Researcher: The target is a DUF2917 domain-containing protein from Burkholderiales: MNSTHTLPIFQRLQGRASAGVKHQTKAMKKNELLSIARPLGYRIDCLQGGLWITQDGDSRDTLLSAGEHHIADGRTRLIVQALEAGVVRIAARAT

The starting design, our first template, is a 64-residue minibinder: SVIDEIKRRKEAAPSKEDGLLFVTSIARNLDFFAAQNGLSEEEALALKTELHDLKVKGNATEIN

Co-folded model of the target and the binder:
């Protein structure tokens, strides 16, 4: 005959992480495209694969390998293209 | 114009995917393409914007 087991006491879960940051994590197929119309202040992380990031009117090309990130410093449309299958994390600036 | 010819060739591609790859190839090699077509730096930058617009139109997922 088994004794009654005492379950571990669950501690109350703490609140959410720092407020004001929203993010999305997306799997991308090779050559898949994402666009951000109002990208200023966004952080884009390449979690896997490789990304090609451009903004309209900007001559700079940003190439990200896994573990790298980019902070958008312009207001114009930003385009993310996956150079191979991978994962991107996109975090909007706080309102 | 250079952009009109690129649009024509994109539309003539055997598939939507082939058209996207064609535009992407030009955009990734823009400095070389601009030199071959005698474009100024200002013209090349404008072309880059137009190529990205062509690439994205109907193919990109918009993030809010």
């Amino acid at each position: 005959m088994n004794s009654t087991h005492t379950l571990p006491i669950f501690q109350r879960l703490q609140g959410r992480a720092s407020a004001g940051v929203k993010h999305q994590t997306k799997a991308m197929k090779k050559n898949e495209l994402l666009s951000i119309a109002r990208p200023l202040g966004y952080r884009i992380d390449c979690l896997q694969g490789g990304l090609w990031i451009t903004q309209d009117g900007d001559s700079r090309d940003t190439l990200l390998s896994a573990g790298e990130h980019h902070i958008a410093d312009g207001r114009t449309r930003l385009i993310v293209q996956a150079l191979e299958a991978g994962v991107v994390r996109i975090a909007a600036r706080a309102t | 114009s250079v952009i009109d010819e690129i649009k024509r060739r994109k539309e003539a591609a055997p598939s939507k995917e082939d058209g996207l790859l064609f535009v992407t190839s030009i955009a990734r090699n823009l400095d070389f393409f601009a030199a071959q077509n005698g474009l100024s730096e200002e013209e090349a930058l404008a072309l880059k914007t137009e190529l990205h617009d062509l690439k994205v139109k109907g193919n990109a997922t918009e993030i809010n």

Where do they meet?

Modeller: Two binder helices lie across the target's strands near Leu33, Trp52 and Ile79, reaching its Asp56–Asp61 loop. A short binder strand pairs with target Leu33 and Ser35. Both the structures and the binding outcomes are computed predictions, not measurements.

Researcher: What do the binder replacements L21S, T24R, K55L and V56A do?

Modeller: The modelled interface deteriorates sharply. In the template, Thr24 meets target Trp52, Lys55 touches Leu33 and hydrogen-bonds to Gln81, and Val56 covers Ile79. Arginine may crowd the tryptophan and alanine leave a gap, but the variant cannot be placed reliably, so its contacts are unknown.

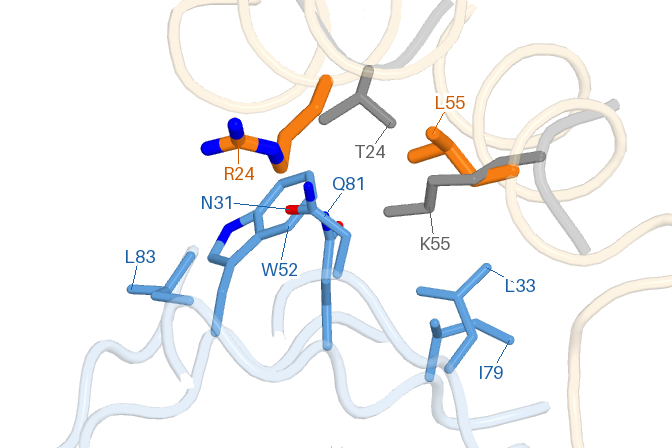
K55L and T24R near target Leu33, Trp52 and Gln81, with old side chains gray, new ones orange and target residues blue. Throughout, dashed lines are the polar contacts of just the one model drawn; only those that persist from model to model count as bonds in the text.

Researcher: And N59D with A60E?

Modeller: Predicted affinity is far lower, with no dependable pose. Binder Ala60 rests against target Leu33, which Asn59 only grazes. Negative charges probably suit that greasy neighbour poorly.

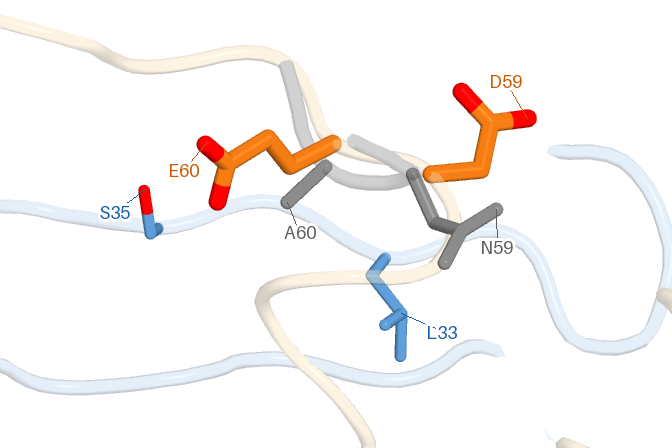
A60E and N59D beside target Leu33 and Ser35.

Researcher: How does R28N with L45I fare?

Modeller: It is a much poorer predicted binder, and its position is uncertain. Binder Arg28 lies against target Trp52, and Leu45 against Gly57, Asp58 and Ser59. Asparagine may be too short to reach the ring, while isoleucine's branch may fit the loop badly.

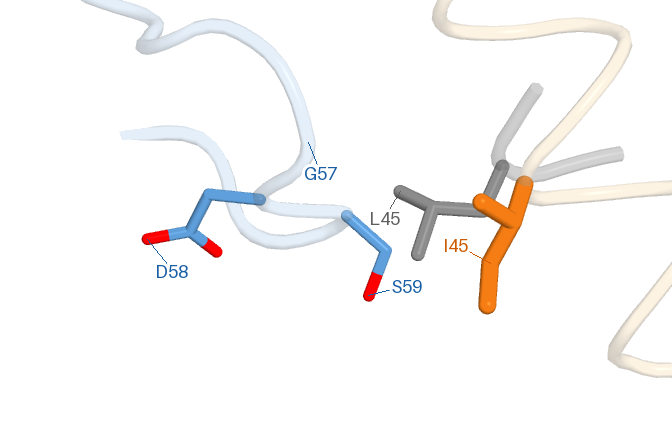
L45I by target Gly57, Asp58 and Ser59.

Researcher: Suppose the step is N59Y and A60Y.

Modeller: That is predicted to be very harmful. No clear binding mode emerges, but rings may be too bulky where the binder's small Ala60 meets target Leu33.

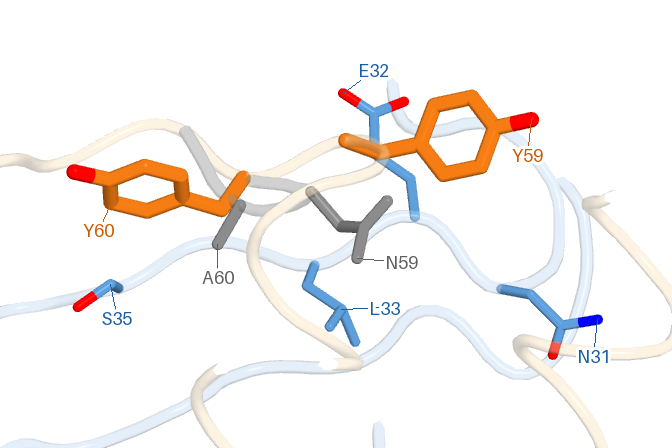
A60Y and N59Y near target Asn31, Glu32, Leu33 and Ser35.

Researcher: What about T24L, R28F, A60M and N64W?

Modeller: The modelled interface deteriorates badly, leaving no trustworthy pose. Binder Thr24 and Arg28 both meet target Trp52, Ala60 meets Leu33, and Asn64 brushes Tyr42. Every replacement is more hydrophobic, so greasiness alone seems insufficient.

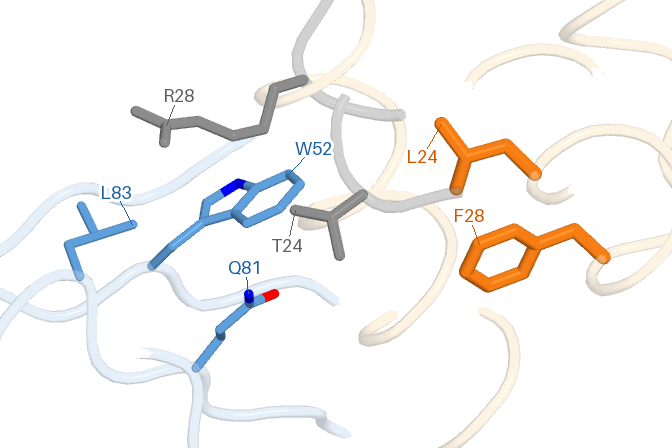
R28F and T24L, overlaid on the template's pose, near target Trp52, Gln81 and Leu83.

Researcher: What happens with L21G and A27V?

Modeller: The pair is predicted to be harmless, though no real gain, and the template stays. Binder Val27 touches target Trp52 as alanine did, and Gly21 skims Asn31 as leucine did. Elsewhere, binder Leu45 loses target Gly57 and Asp58, and Lys48 loses its hydrogen bond to the Asp58 backbone, apparently at little cost.

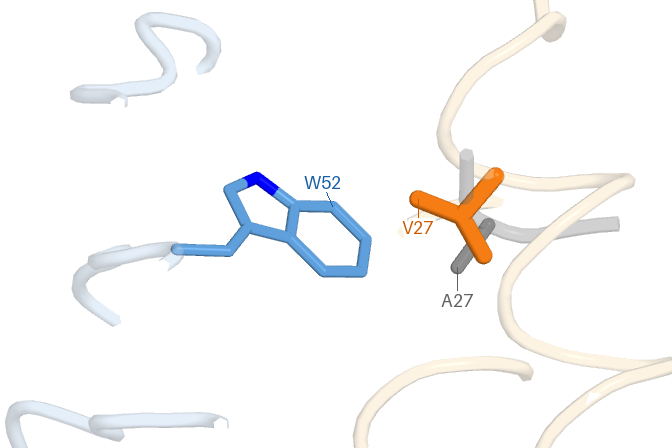
A27V beside target Trp52.

Researcher: And K48L with I63V?

Modeller: Predicted affinity is much lower, and the pose is unresolved. Binder Lys48 forms a salt bridge with target Asp61 and hydrogen-bonds to the Asp58 and Ser59 backbone; leucine's side chain can do neither. Binder Ile63 nestles among target Gln24, Lys26, Leu34, Ile36 and Ile90, a pocket valine may underfill.

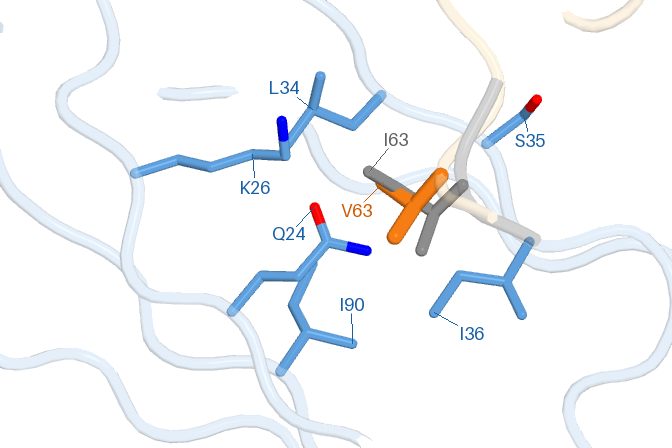
I63V among target Gln24, Lys26, Leu34, Ile36 and Ile90.

Researcher: How about L45V, D53N, A60S and E62T?

Modeller: They make a far poorer predicted binder, without a settled position. Neutralising binder Asp53 removes its charge pairing with target Arg77, and shortening Leu45 could weaken contact with the loop. Neither can be singled out.

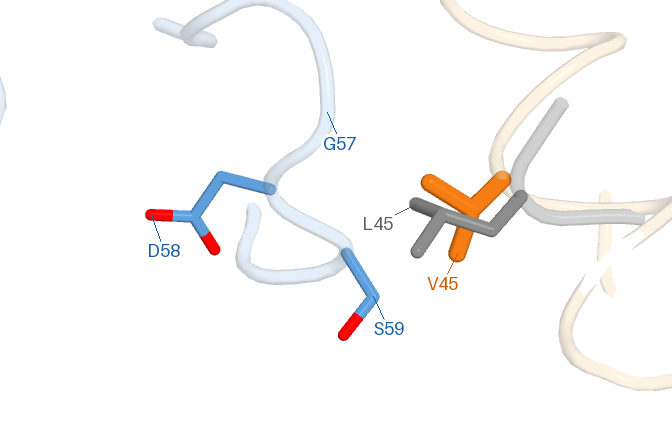
L45V near target Gly57, Asp58 and Ser59.

Researcher: What comes of T49K, H52N, A60S and I63Q?

Modeller: The set is predicted to be strongly harmful, and its pose is unclear. Binder Thr49 hydrogen-bonds to the backbone of target Gly57, and His52 contacts Trp52, Thr54 and Ile79. Asparagine offers less surface there, while glutamine at 63 would bring a polar group into a largely hydrophobic pocket.

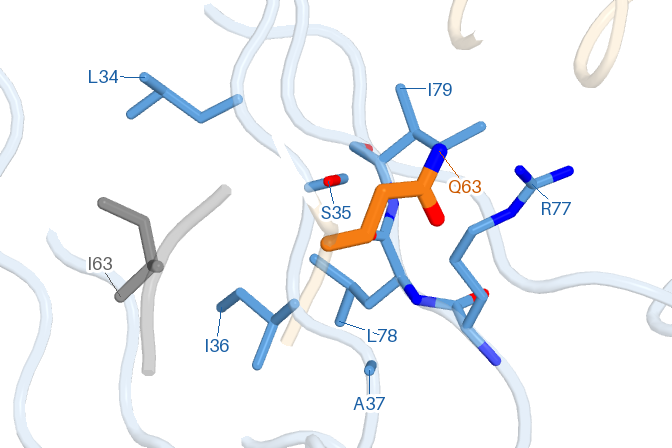
I63Q, overlaid on the template's pose, near target Leu34, Ser35 and Ile36.

Researcher: And T24E, K55R, A60G and I63T?

Modeller: The modelled interface deteriorates severely, with no credible placement. Glycine removes the binder methyl group touching target Leu33 and may loosen the strand. Threonine is smaller and more polar than binder Ile63, so it probably suits target Leu34 and Ile36 less well.

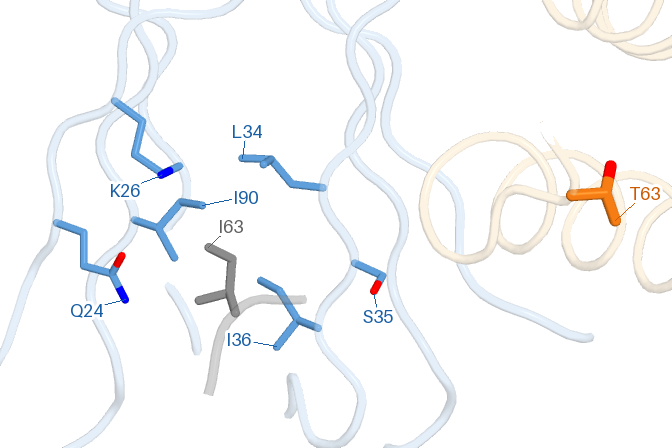
I63T, overlaid on the template's pose, among target Leu34, Ile36 and Ile90.

Researcher: What does A27Y with E62L give?

Modeller: Far lower predicted affinity, and an uncertain complex. Binder Glu62 only brushes target Ser35 and Ala37, whereas Ala27 sits against Trp52. That space accepted valine but may not hold tyrosine.

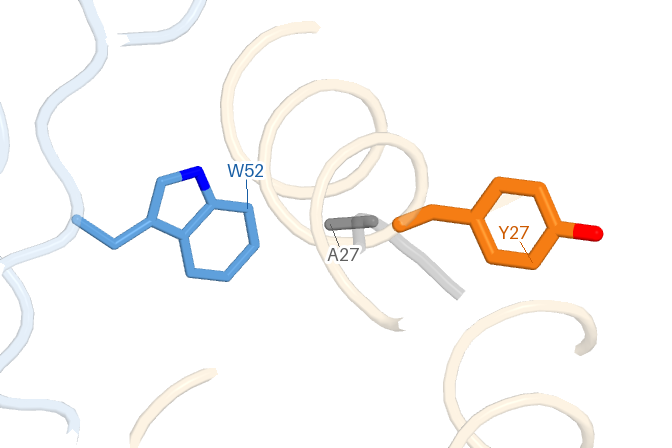
A27Y next to target Trp52.

Researcher: And A27Y with K48D?

Modeller: This too is a much poorer predicted binder with no reliable pose. Besides the possible crowding at target Trp52, aspartate at binder position 48 would turn attraction to target Asp61 into repulsion.

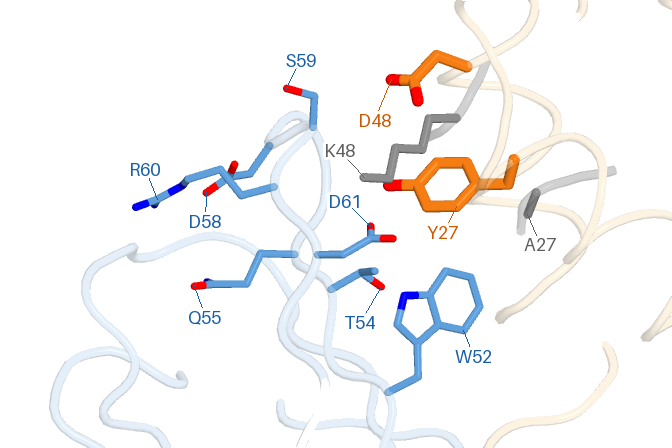
K48D and A27Y near target Trp52, Asp58, Ser59 and Asp61.

Researcher: What of L20Q, L21W, D53R and I63L?

Modeller: They are predicted to be very harmful, leaving the pose undetermined. Arginine at binder position 53 would face target Arg77, like charge against like. Leucine keeps the volume of binder Ile63 but changes its shape, and its own effect is unknown.

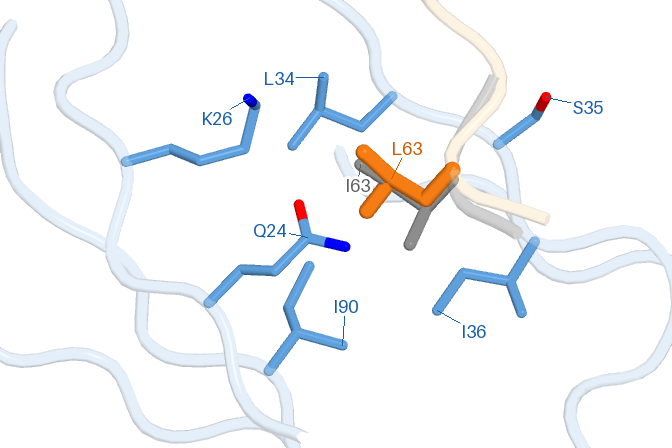
I63L among target Gln24, Lys26, Leu34, Ile36 and Ile90.

Researcher: How do D31R and K55I fare?

Modeller: The modelled interface improves greatly, and this becomes the template. Binder Ile55 keeps lysine's contact with target Leu33 but gives up the hydrogen bond to Gln81. Binder Arg28 now hydrogen-bonds to Gln81, Thr24 touches it, and Leu21 settles against Asn31, while Lys48 loses its bond to Ser59.

Binder Asp31 had no steady contact; Arg31 grazes target Ser59 and may complement the acidic loop. Isoleucine plausibly suits the nonpolar surroundings, though the similar leucine appeared in a much poorer combination. The credit belongs to the pair.

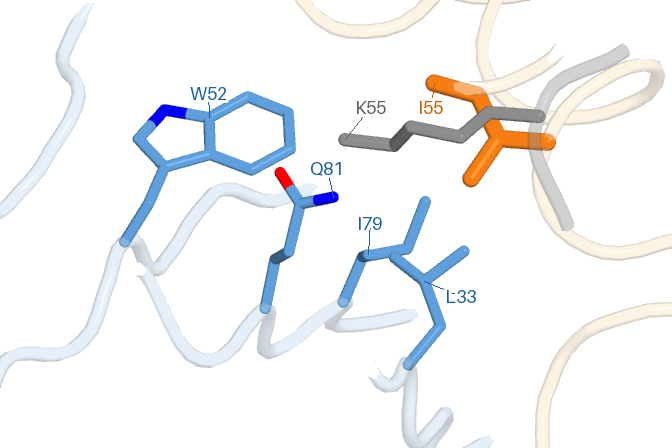
K55I near target Leu33, Trp52, Ile79 and Gln81.

Researcher: From there, what about A46V, E50Q, I55M and K57P?

Modeller: Predicted affinity is higher, and all four enter the template. Binder Met55 retains target Leu33 and also reaches Trp52 and Ile79, so its longer, flexible chain may fill that patch better. Binder Thr24 loses target Gln81, and His52 loses Thr54 and Gln55. The other replaced positions have no steady target contact before or after, but could contribute indirectly.

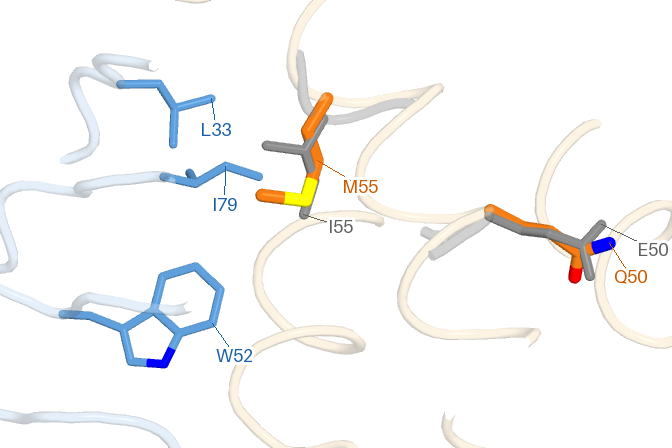
I55M and E50Q, shown with target Leu33, Trp52 and Ile79.

Researcher: And A27R, R31M, L45I and I63A?

Modeller: The modelled interface deteriorates markedly, with no convincing pose, so the template is kept. Alanine would leave much of binder Ile63's pocket empty, arginine at 27 may crowd target Trp52, and methionine removes Arg31's charge near the acidic loop.

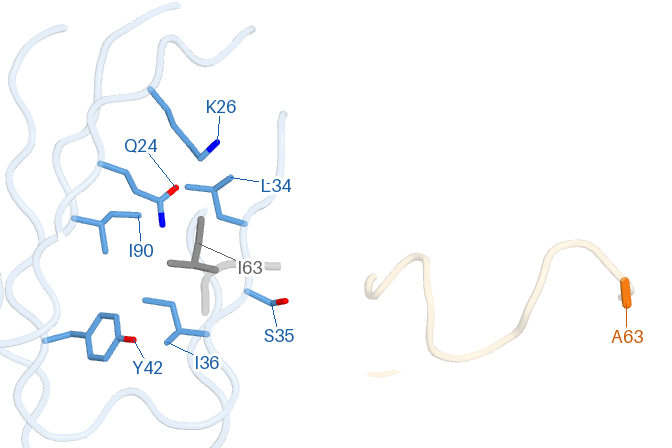
I63A, overlaid on the template's pose, among target Leu34, Ile36, Tyr42 and Ile90.

Researcher: Which design is best overall?

Modeller: The one carrying D31R, A46V, E50Q, K55M and K57P, a far better predicted binder than the start, with a confidently modelled interface: SVIDEIKRRKEAAPSKEDGLLFVTSIARNLRFFAAQNGLSEEEALVLKTQLHDLMVPGNATEIN

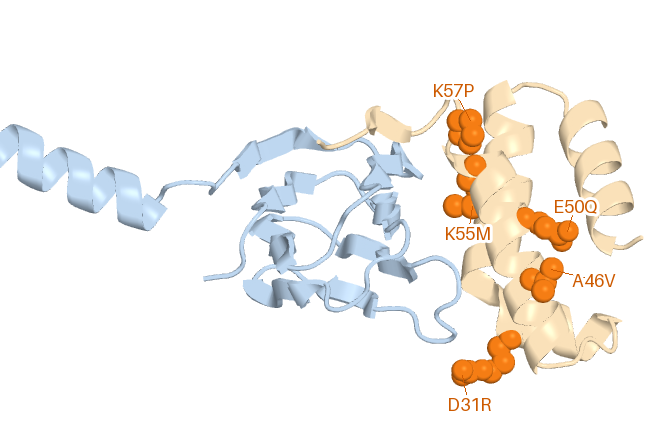
The final complex, with the target pale blue, the binder pale orange and side chains differing from the start as orange spheres.

Researcher: What does this target want from a binder?

Modeller: The predictions favor a flexible hydrophobe at binder position 55, spanning target Leu33, Trp52 and Ile79, with His52 and Val56 also covering Ile79. Around target Trp52, they favor a small residue at 27 and arginine at 28. The binder's strand should keep a compact Ala60, backbone pairing through Thr61, and Ile63 in the pocket by target Leu34, Ile36 and Ile90.

They also favor complementary charges: binder Lys48 against target Asp61, Asp53 against Arg77, and possibly Arg31 near the loop that Leu45 touches. Avoid reversing those charges, adding bulk at 27 or 60, or making 63 smaller or polar, remembering that each warning comes from combined replacements.